Client: The target is an Imm1 family immunity protein from Micromonosporaceae. Its site spans several strands and the loops around them.

Target sequence: MVALEVWFDQVPKNDFGPGDPVIIVDNLADLDKLIEHVLTVTAGRQVPSVVQANILGASGLPVIEAGISHDRGFISYTDRSGGFLSIGVTSGSSEATYDYMGNEHIVPDSAEIPLSKVRQWLADFIATGGPSATIPLMPDAS

Starting minibinder, 78 residues: MSEEDERLLRRMLLFGVRFSPAAFEAIQEILDAEDEEERKERIERAIEAYEEAIAENDNYKEFLEKQLERLRRLAERR

Consultant: Every structure and binding effect here is inferred by computation, not observed. Each mutant is compared with the template, the best design so far. Substitutions are always in the binder, and the residues they touch are the target's.

Client: The start has no reliable pose, so no contacts to go on. What about alanine in place of Leu14, isoleucine in place of Phe24 and histidine in place of Lys66?

Consultant: The predicted effect is positive, and this becomes the template. In helix 1, Ala14 lies against Val63 and its backbone hydrogen-bonds to Gln52. Ile24 in helix 2 meets Leu61, and His66 in helix 4 grazes Asp15. Smaller side chains may let the helices settle, though no substitution is isolated.

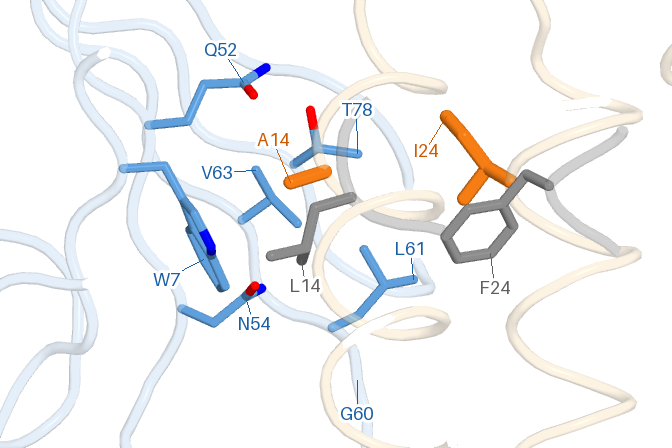
Alanine and isoleucine in place of Leu14 and Phe24 (old gray, new orange), with target Gln52, Leu61 and Val63 (blue). The close-ups each come from a single predicted structure, whose polar contacts are dashed; a bond that most other predictions lack is treated as absent in the text.

Client: Leu31 touches Ser59, Asp32 pairs with Arg80, and Tyr60 meets Asn103. What of isoleucine, proline and histidine in their respective places?

Consultant: They are expected to hurt, leaving no dependable pose. Proline may distort helix 2 as well as remove a salt bridge.

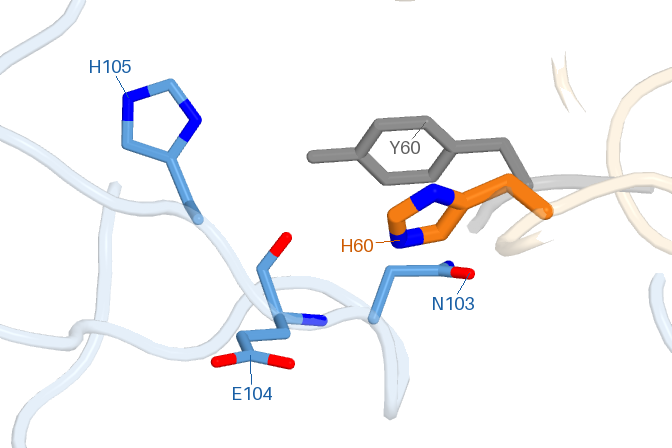
Histidine in place of Tyr60, overlaid on the earlier pose near target Asn103.

Client: And tyrosine in place of Arg11, glycine in place of Gln28 and serine in place of His66? Arg11 rests on Trp7, Gln28 hydrogen-bonds to the Ser59 and Leu61 backbone, and His66 grazes Asp15.

Consultant: The predicted effect is negative. Placement becomes uncertain, perhaps partly because glycine cannot supply those side-chain hydrogen bonds.

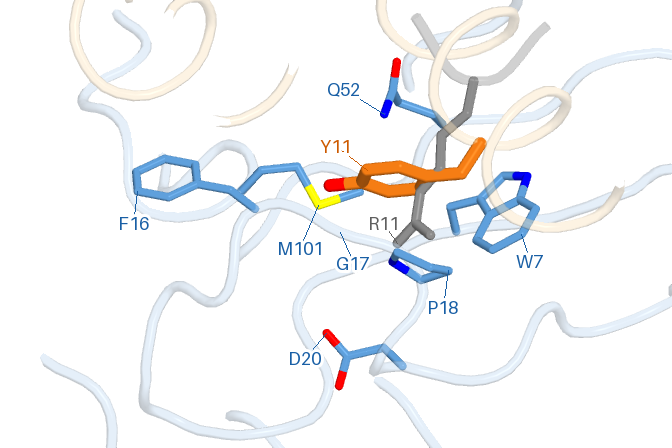
Tyrosine in place of Arg11, near target Trp7 and Phe16.

Client: In helix 4, Phe63 touches Met101, His66 grazes Asp15 and Arg70 meets Pro18. Suppose histidine, glutamine and histidine take their places?

Consultant: That is predicted to be strongly advantageous, and all three carry forward. His63 contacts Phe16 and Met101, Gln66 lies against Phe16 and hydrogen-bonds to its backbone, and His70 has no lasting partner. Enclosing the target's Phe16 may explain the joint gain.

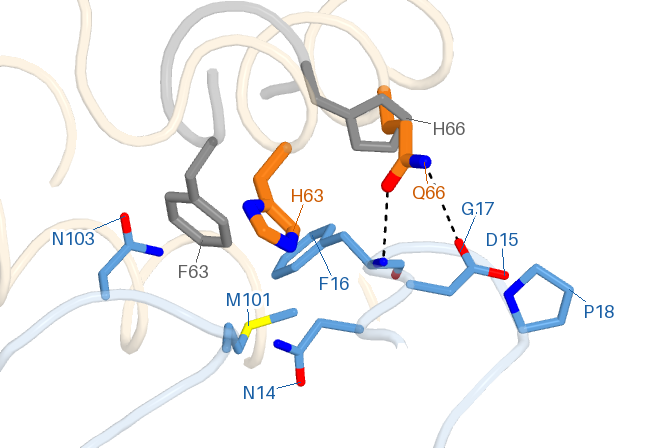
Histidine and glutamine in place of Phe63 and His66, near target Phe16 and Met101.

Client: What about tyrosine in place of Glu62, which has no stable contact?

Consultant: It is predicted to be tolerated, without gain, so the template stays. The ring only skims Lys13, Asn14 and Asp15, probably burying little surface.

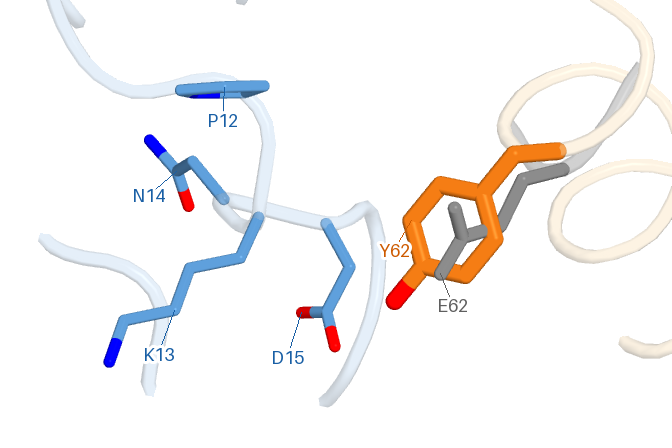
Tyrosine in place of Glu62, near target Lys13, Asn14 and Asp15.

Client: Phe15 nestles among Phe16, Tyr100 and Met101 of the target. How does glycine fare in its place?

Consultant: It is expected to hurt badly. The backbone bond to Gln52 survives, but the pose shifts. Glycine likely leaves that hydrophobic patch uncovered and loosens helix 1.

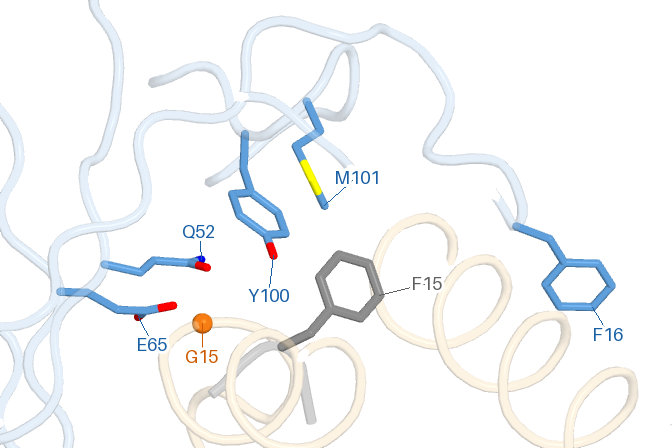
Glycine in place of Phe15, near target Phe16, Tyr100 and Met101.

Client: Gln28 holds the Ser59 loop, while Gln66 and Gln67 touch Phe16. What if alanine, histidine and arginine take their places?

Consultant: The predicted effect is strongly negative, with no convincing pose. Disturbing contacts with two target loops at once may be responsible.

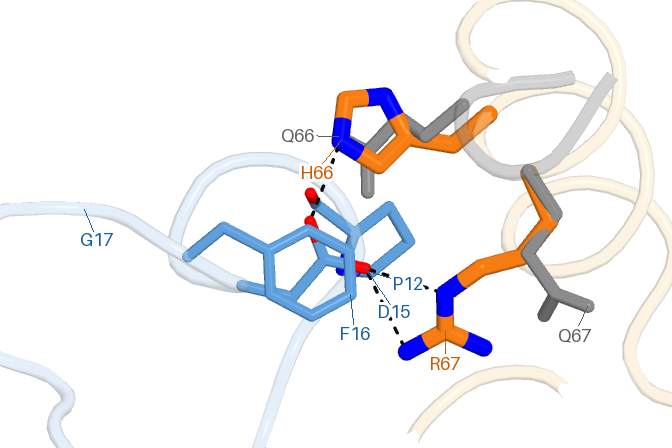
Histidine and arginine in place of Gln66 and Gln67, near target Asp15 and Phe16.

Client: And threonine in place of Arg10, isoleucine in place of Met12 and leucine in place of Phe15? Arg10 pairs with Glu5, and the others touch Phe16.

Consultant: These are predicted to be tolerated, and the template is unchanged. Thr10 hydrogen-bonds to the Gly60 backbone, Ile12 loses contact, and Leu15 keeps Met101. New polar contacts may offset the reduced packing.

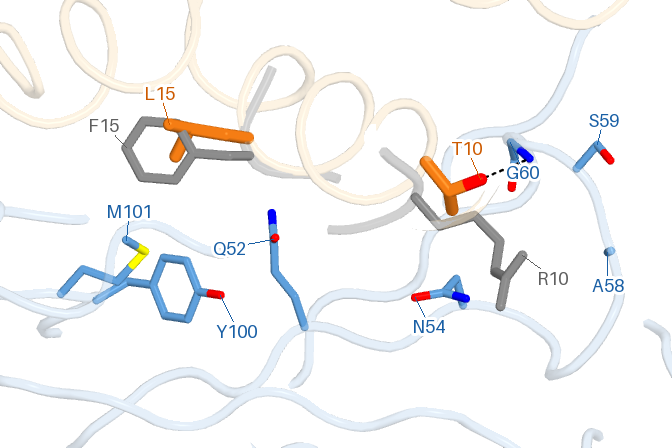
Threonine and leucine in place of Arg10 and Phe15, near target Gly60 and Met101.

Client: Suppose threonine in place of Arg10, Glu5's partner, comes with phenylalanine in place of Gln28 and glutamine in place of Leu31, both touching Ser59?

Consultant: This mutant is predicted to be very damaging. Thr10 makes only glancing contacts, and Gln31 bonds to the Ser59 backbone. Phe28 still meets Arg80 but lacks glutamine's hydrogen bonds, a plausible cost.

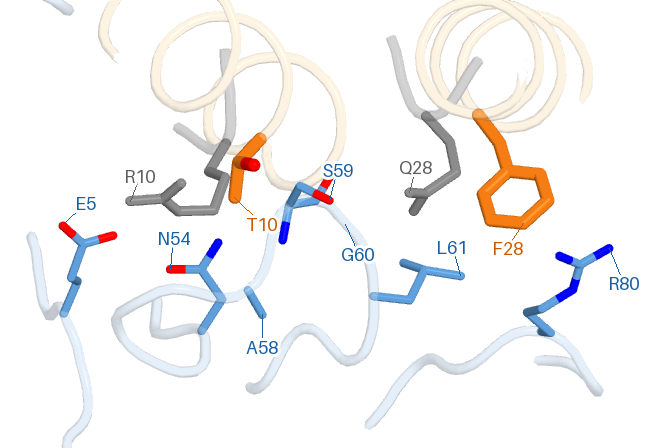
Threonine and phenylalanine in place of Arg10 and Gln28, near target Ser59 and Arg80.

Client: Arg11 now lies on Trp7 and Phe16, bonds to the Gly17 backbone and pairs with Asp20. What does glutamate do in its place?

Consultant: It is expected to hurt greatly, and no trustworthy pose remains. The target's Asp20 probably repels the new negative charge.

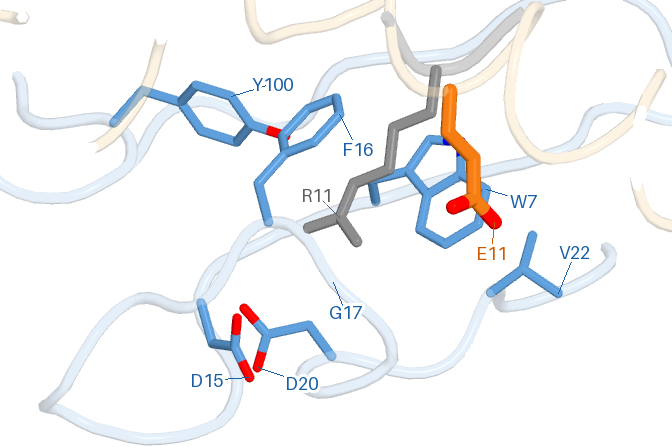
Glutamate in place of Arg11, overlaid on the earlier pose near target Trp7 and Asp20.

Client: How about methionine in place of that Arg11, isoleucine in place of Leu31, which touches Ser59, and arginine in place of Gln67, which touches Phe16?

Consultant: A large negative effect is predicted. Met11 keeps the aromatic contacts without the salt bridge, Ile31 disengages, and Arg67 merely brushes Asp15 and Phe16. Any of these losses could contribute.

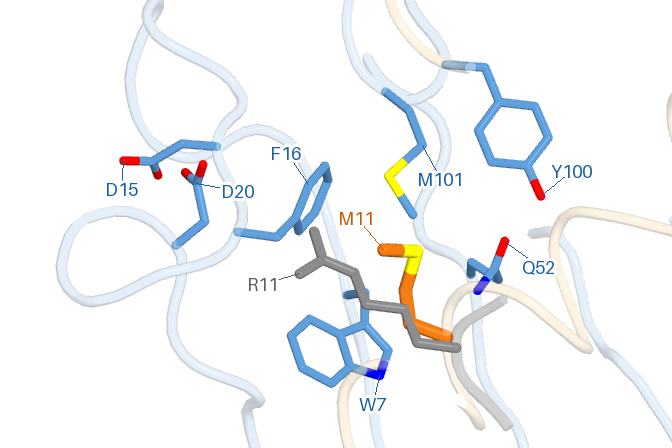
Methionine in place of Arg11, near target Trp7, Phe16 and Met101.

Client: Arg18 engages Glu65 and His105, Tyr60 touches Asn103, and Gln66 holds Phe16. What of glutamine, phenylalanine and lysine in their places?

Consultant: The predicted effect is neutral, so none is kept. Gln18 hydrogen-bonds to Glu65 and His105, Phe60 retains Asn103, and Lys66 pairs with Asp15. These may compensate for the lost Glu65 salt bridge.

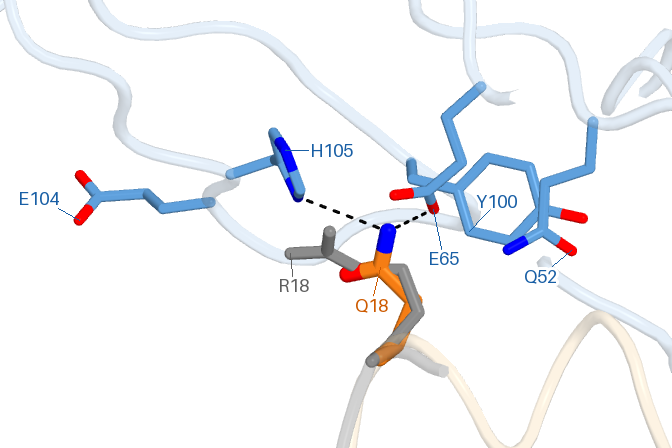
Glutamine in place of Arg18, near target Glu65 and His105.

Client: And alanine alone in place of Tyr60, the loop residue against Asn103?

Consultant: That is expected to help, and it joins the template. Ala60 hardly reaches Asn103, but binder Phe19 now meets Tyr100 and Asn103, and binder His63 hydrogen-bonds to Asn103. Removing the ring seems to make room for its neighbours.

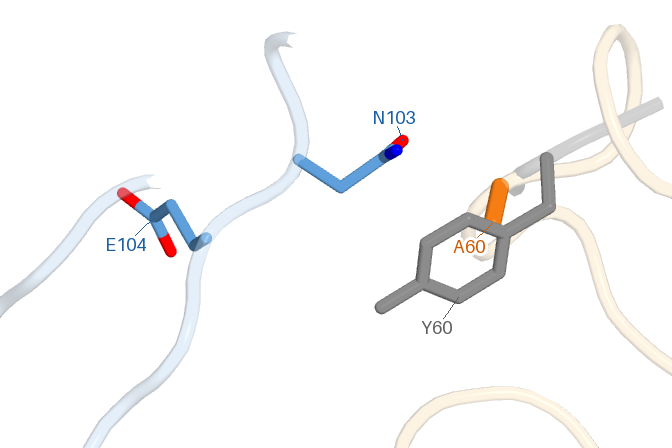
Alanine in place of Tyr60, near target Asn103 and Glu104.

Client: Arg18 pairs with Glu65, Arg45 in helix 3 has no regular partner, and Gln66 now touches Asp15. Suppose aspartate, glutamate and lysine take their places?

Consultant: The combination is predicted to be damaging. Glu45 stays out of contact and Lys66 still touches Asp15. Asp18 bonds to His105 but sits near Glu65, suggesting charge repulsion.

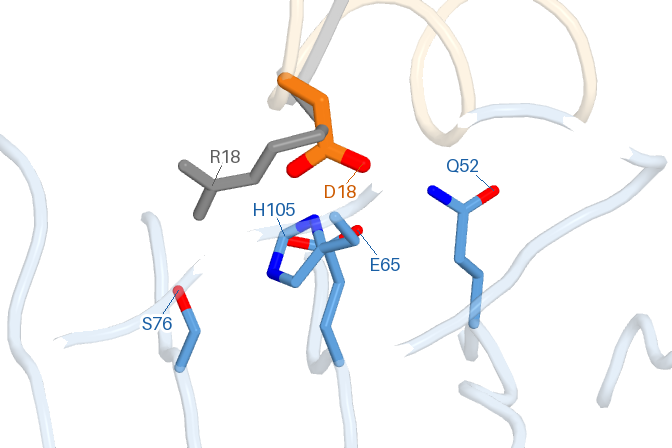
Aspartate in place of Arg18, near target Glu65 and His105.

Client: Arg11 covers Trp7 and Phe16, Ala14 meets Gln52 and Val63, and Val17 touches Val63 and Thr78. What about lysine, tyrosine and lysine in their places?

Consultant: They are expected to hurt severely. Lys11 keeps the aromatic contacts, Tyr14 reaches Tyr100 and His105, and Lys17 bonds to Ser76 and Thr78. Those contacts don't explain the result, though added bulk may displace binder Phe19, which loses Tyr100 and Asn103.

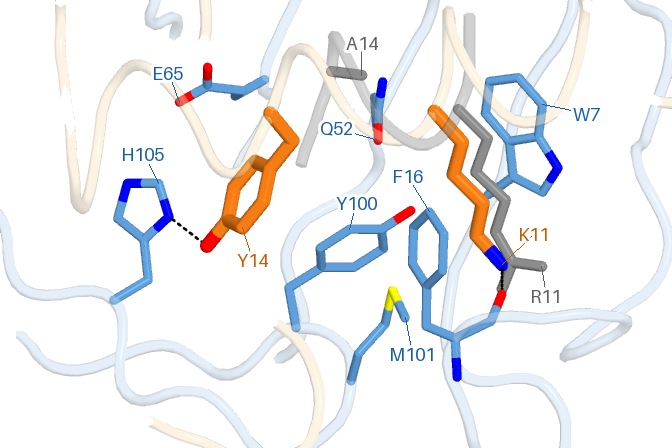
Lysine and tyrosine in place of Arg11 and Ala14, near target Trp7, Gln52 and His105.

Client: What of alanine in place of both Leu8 and Phe15, which touch Phe16, plus glycine in place of Ala60, which grazes Asn103?

Consultant: The predicted effect is sharply negative. Ala8 only brushes Phe16, Gly60 disengages, and Ala15 keeps Phe16 but loses Tyr100 and Met101. Position 15 again appears to need hydrophobic bulk.

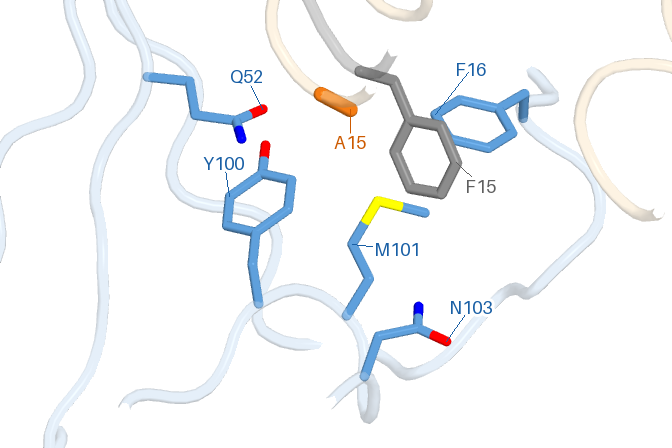
Alanine in place of Phe15, near target Phe16, Tyr100 and Met101.

Client: And just alanine in place of Arg11, which lies on Trp7 and Phe16 and bonds to Asn14?

Consultant: It is predicted to be damaging. Ala11 still touches both rings, but the hydrogen bond goes, as does binder Arg7's salt bridge with Glu5. Arginine's reach and polar tip probably matter.

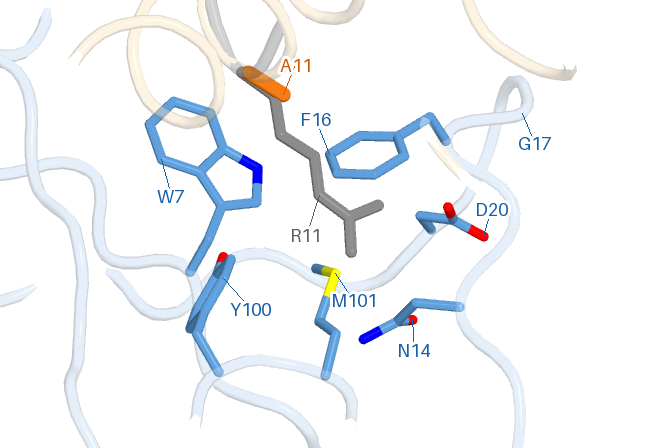
Alanine in place of Arg11, near target Trp7, Asn14 and Phe16.

Client: Arg10 pairs with Glu5, Phe15 fills the hydrophobic patch, and Arg18 pairs with Glu65. How do tyrosine, alanine and tyrosine fare in their places?

Consultant: They are expected to hurt a great deal, with no settled pose. Losing salt bridges and central packing together is the likely cause.

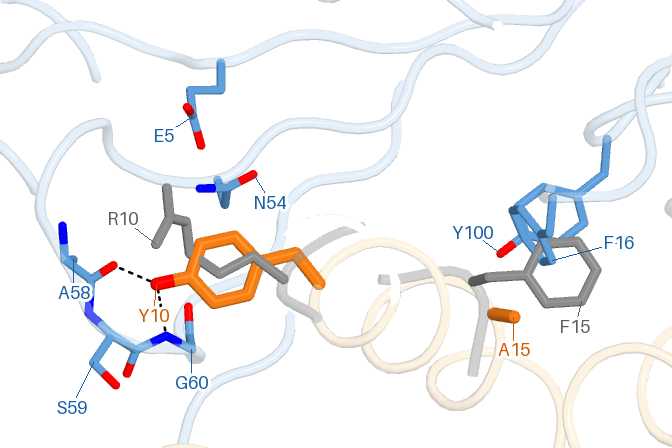
Tyrosine and alanine in place of Arg10 and Phe15, near target Glu5, Phe16 and Tyr100.

Client: What about isoleucine in place of Arg18, arginine in place of Leu31 and leucine in place of Gln66? Their partners include Glu65, Ser59 and Asp15, respectively.

Consultant: This is predicted to be highly damaging, and the binder cannot be placed reliably. One possible reason is that isoleucine cannot satisfy the polar groups around the target's Glu65.

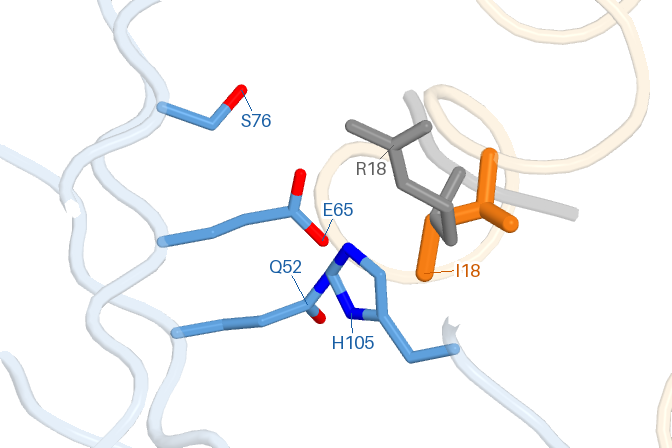
Isoleucine in place of Arg18, overlaid on the earlier pose near target Glu65, Ser76 and His105.

Client: Which design comes out best overall?

Consultant: The template carrying Ala14, Ile24, Ala60, His63, Gln66 and His70. It is predicted to be far better than the start, with a confidently modelled interface.

Final sequence: MSEEDERLLRRMLAFGVRFSPAAIEAIQEILDAEDEEERKERIERAIEAYEEAIAENDNAKEHLEQQLEHLRRLAERR

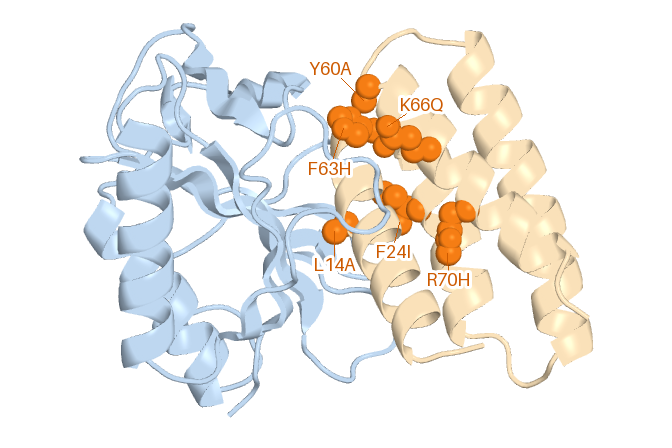
The final complex, with the target pale blue, the binder pale orange and side chains differing from the start as orange spheres.

Client: So what does this target want from a binder?

Consultant: The predictions favor an interface carried by helix 1. Position 15 wants a large hydrophobic side chain against target Phe16, Tyr100 and Met101: phenylalanine, though leucine is tolerated in one combination. Arginine suits position 11, lying across target Trp7 and Phe16 while reaching polar partners. Position 18 wants arginine, or possibly glutamine, for target Glu65 and His105. Compact Ala14 and Val17 fit against target Val63, and alanine beats tyrosine at position 60.

On evidence from combined substitutions only, the predictions also favor binder Gln28, Leu31 and Asp32 by target Ser59 and Arg80, and binder His63, Gln66 and Gln67 along the target's Phe16 loop. They argue against acidic residues at 11 or 18, tiny ones at 11 or 15, added bulk at 14 and 17 together, and giving up Gln28's hydrogen bonds.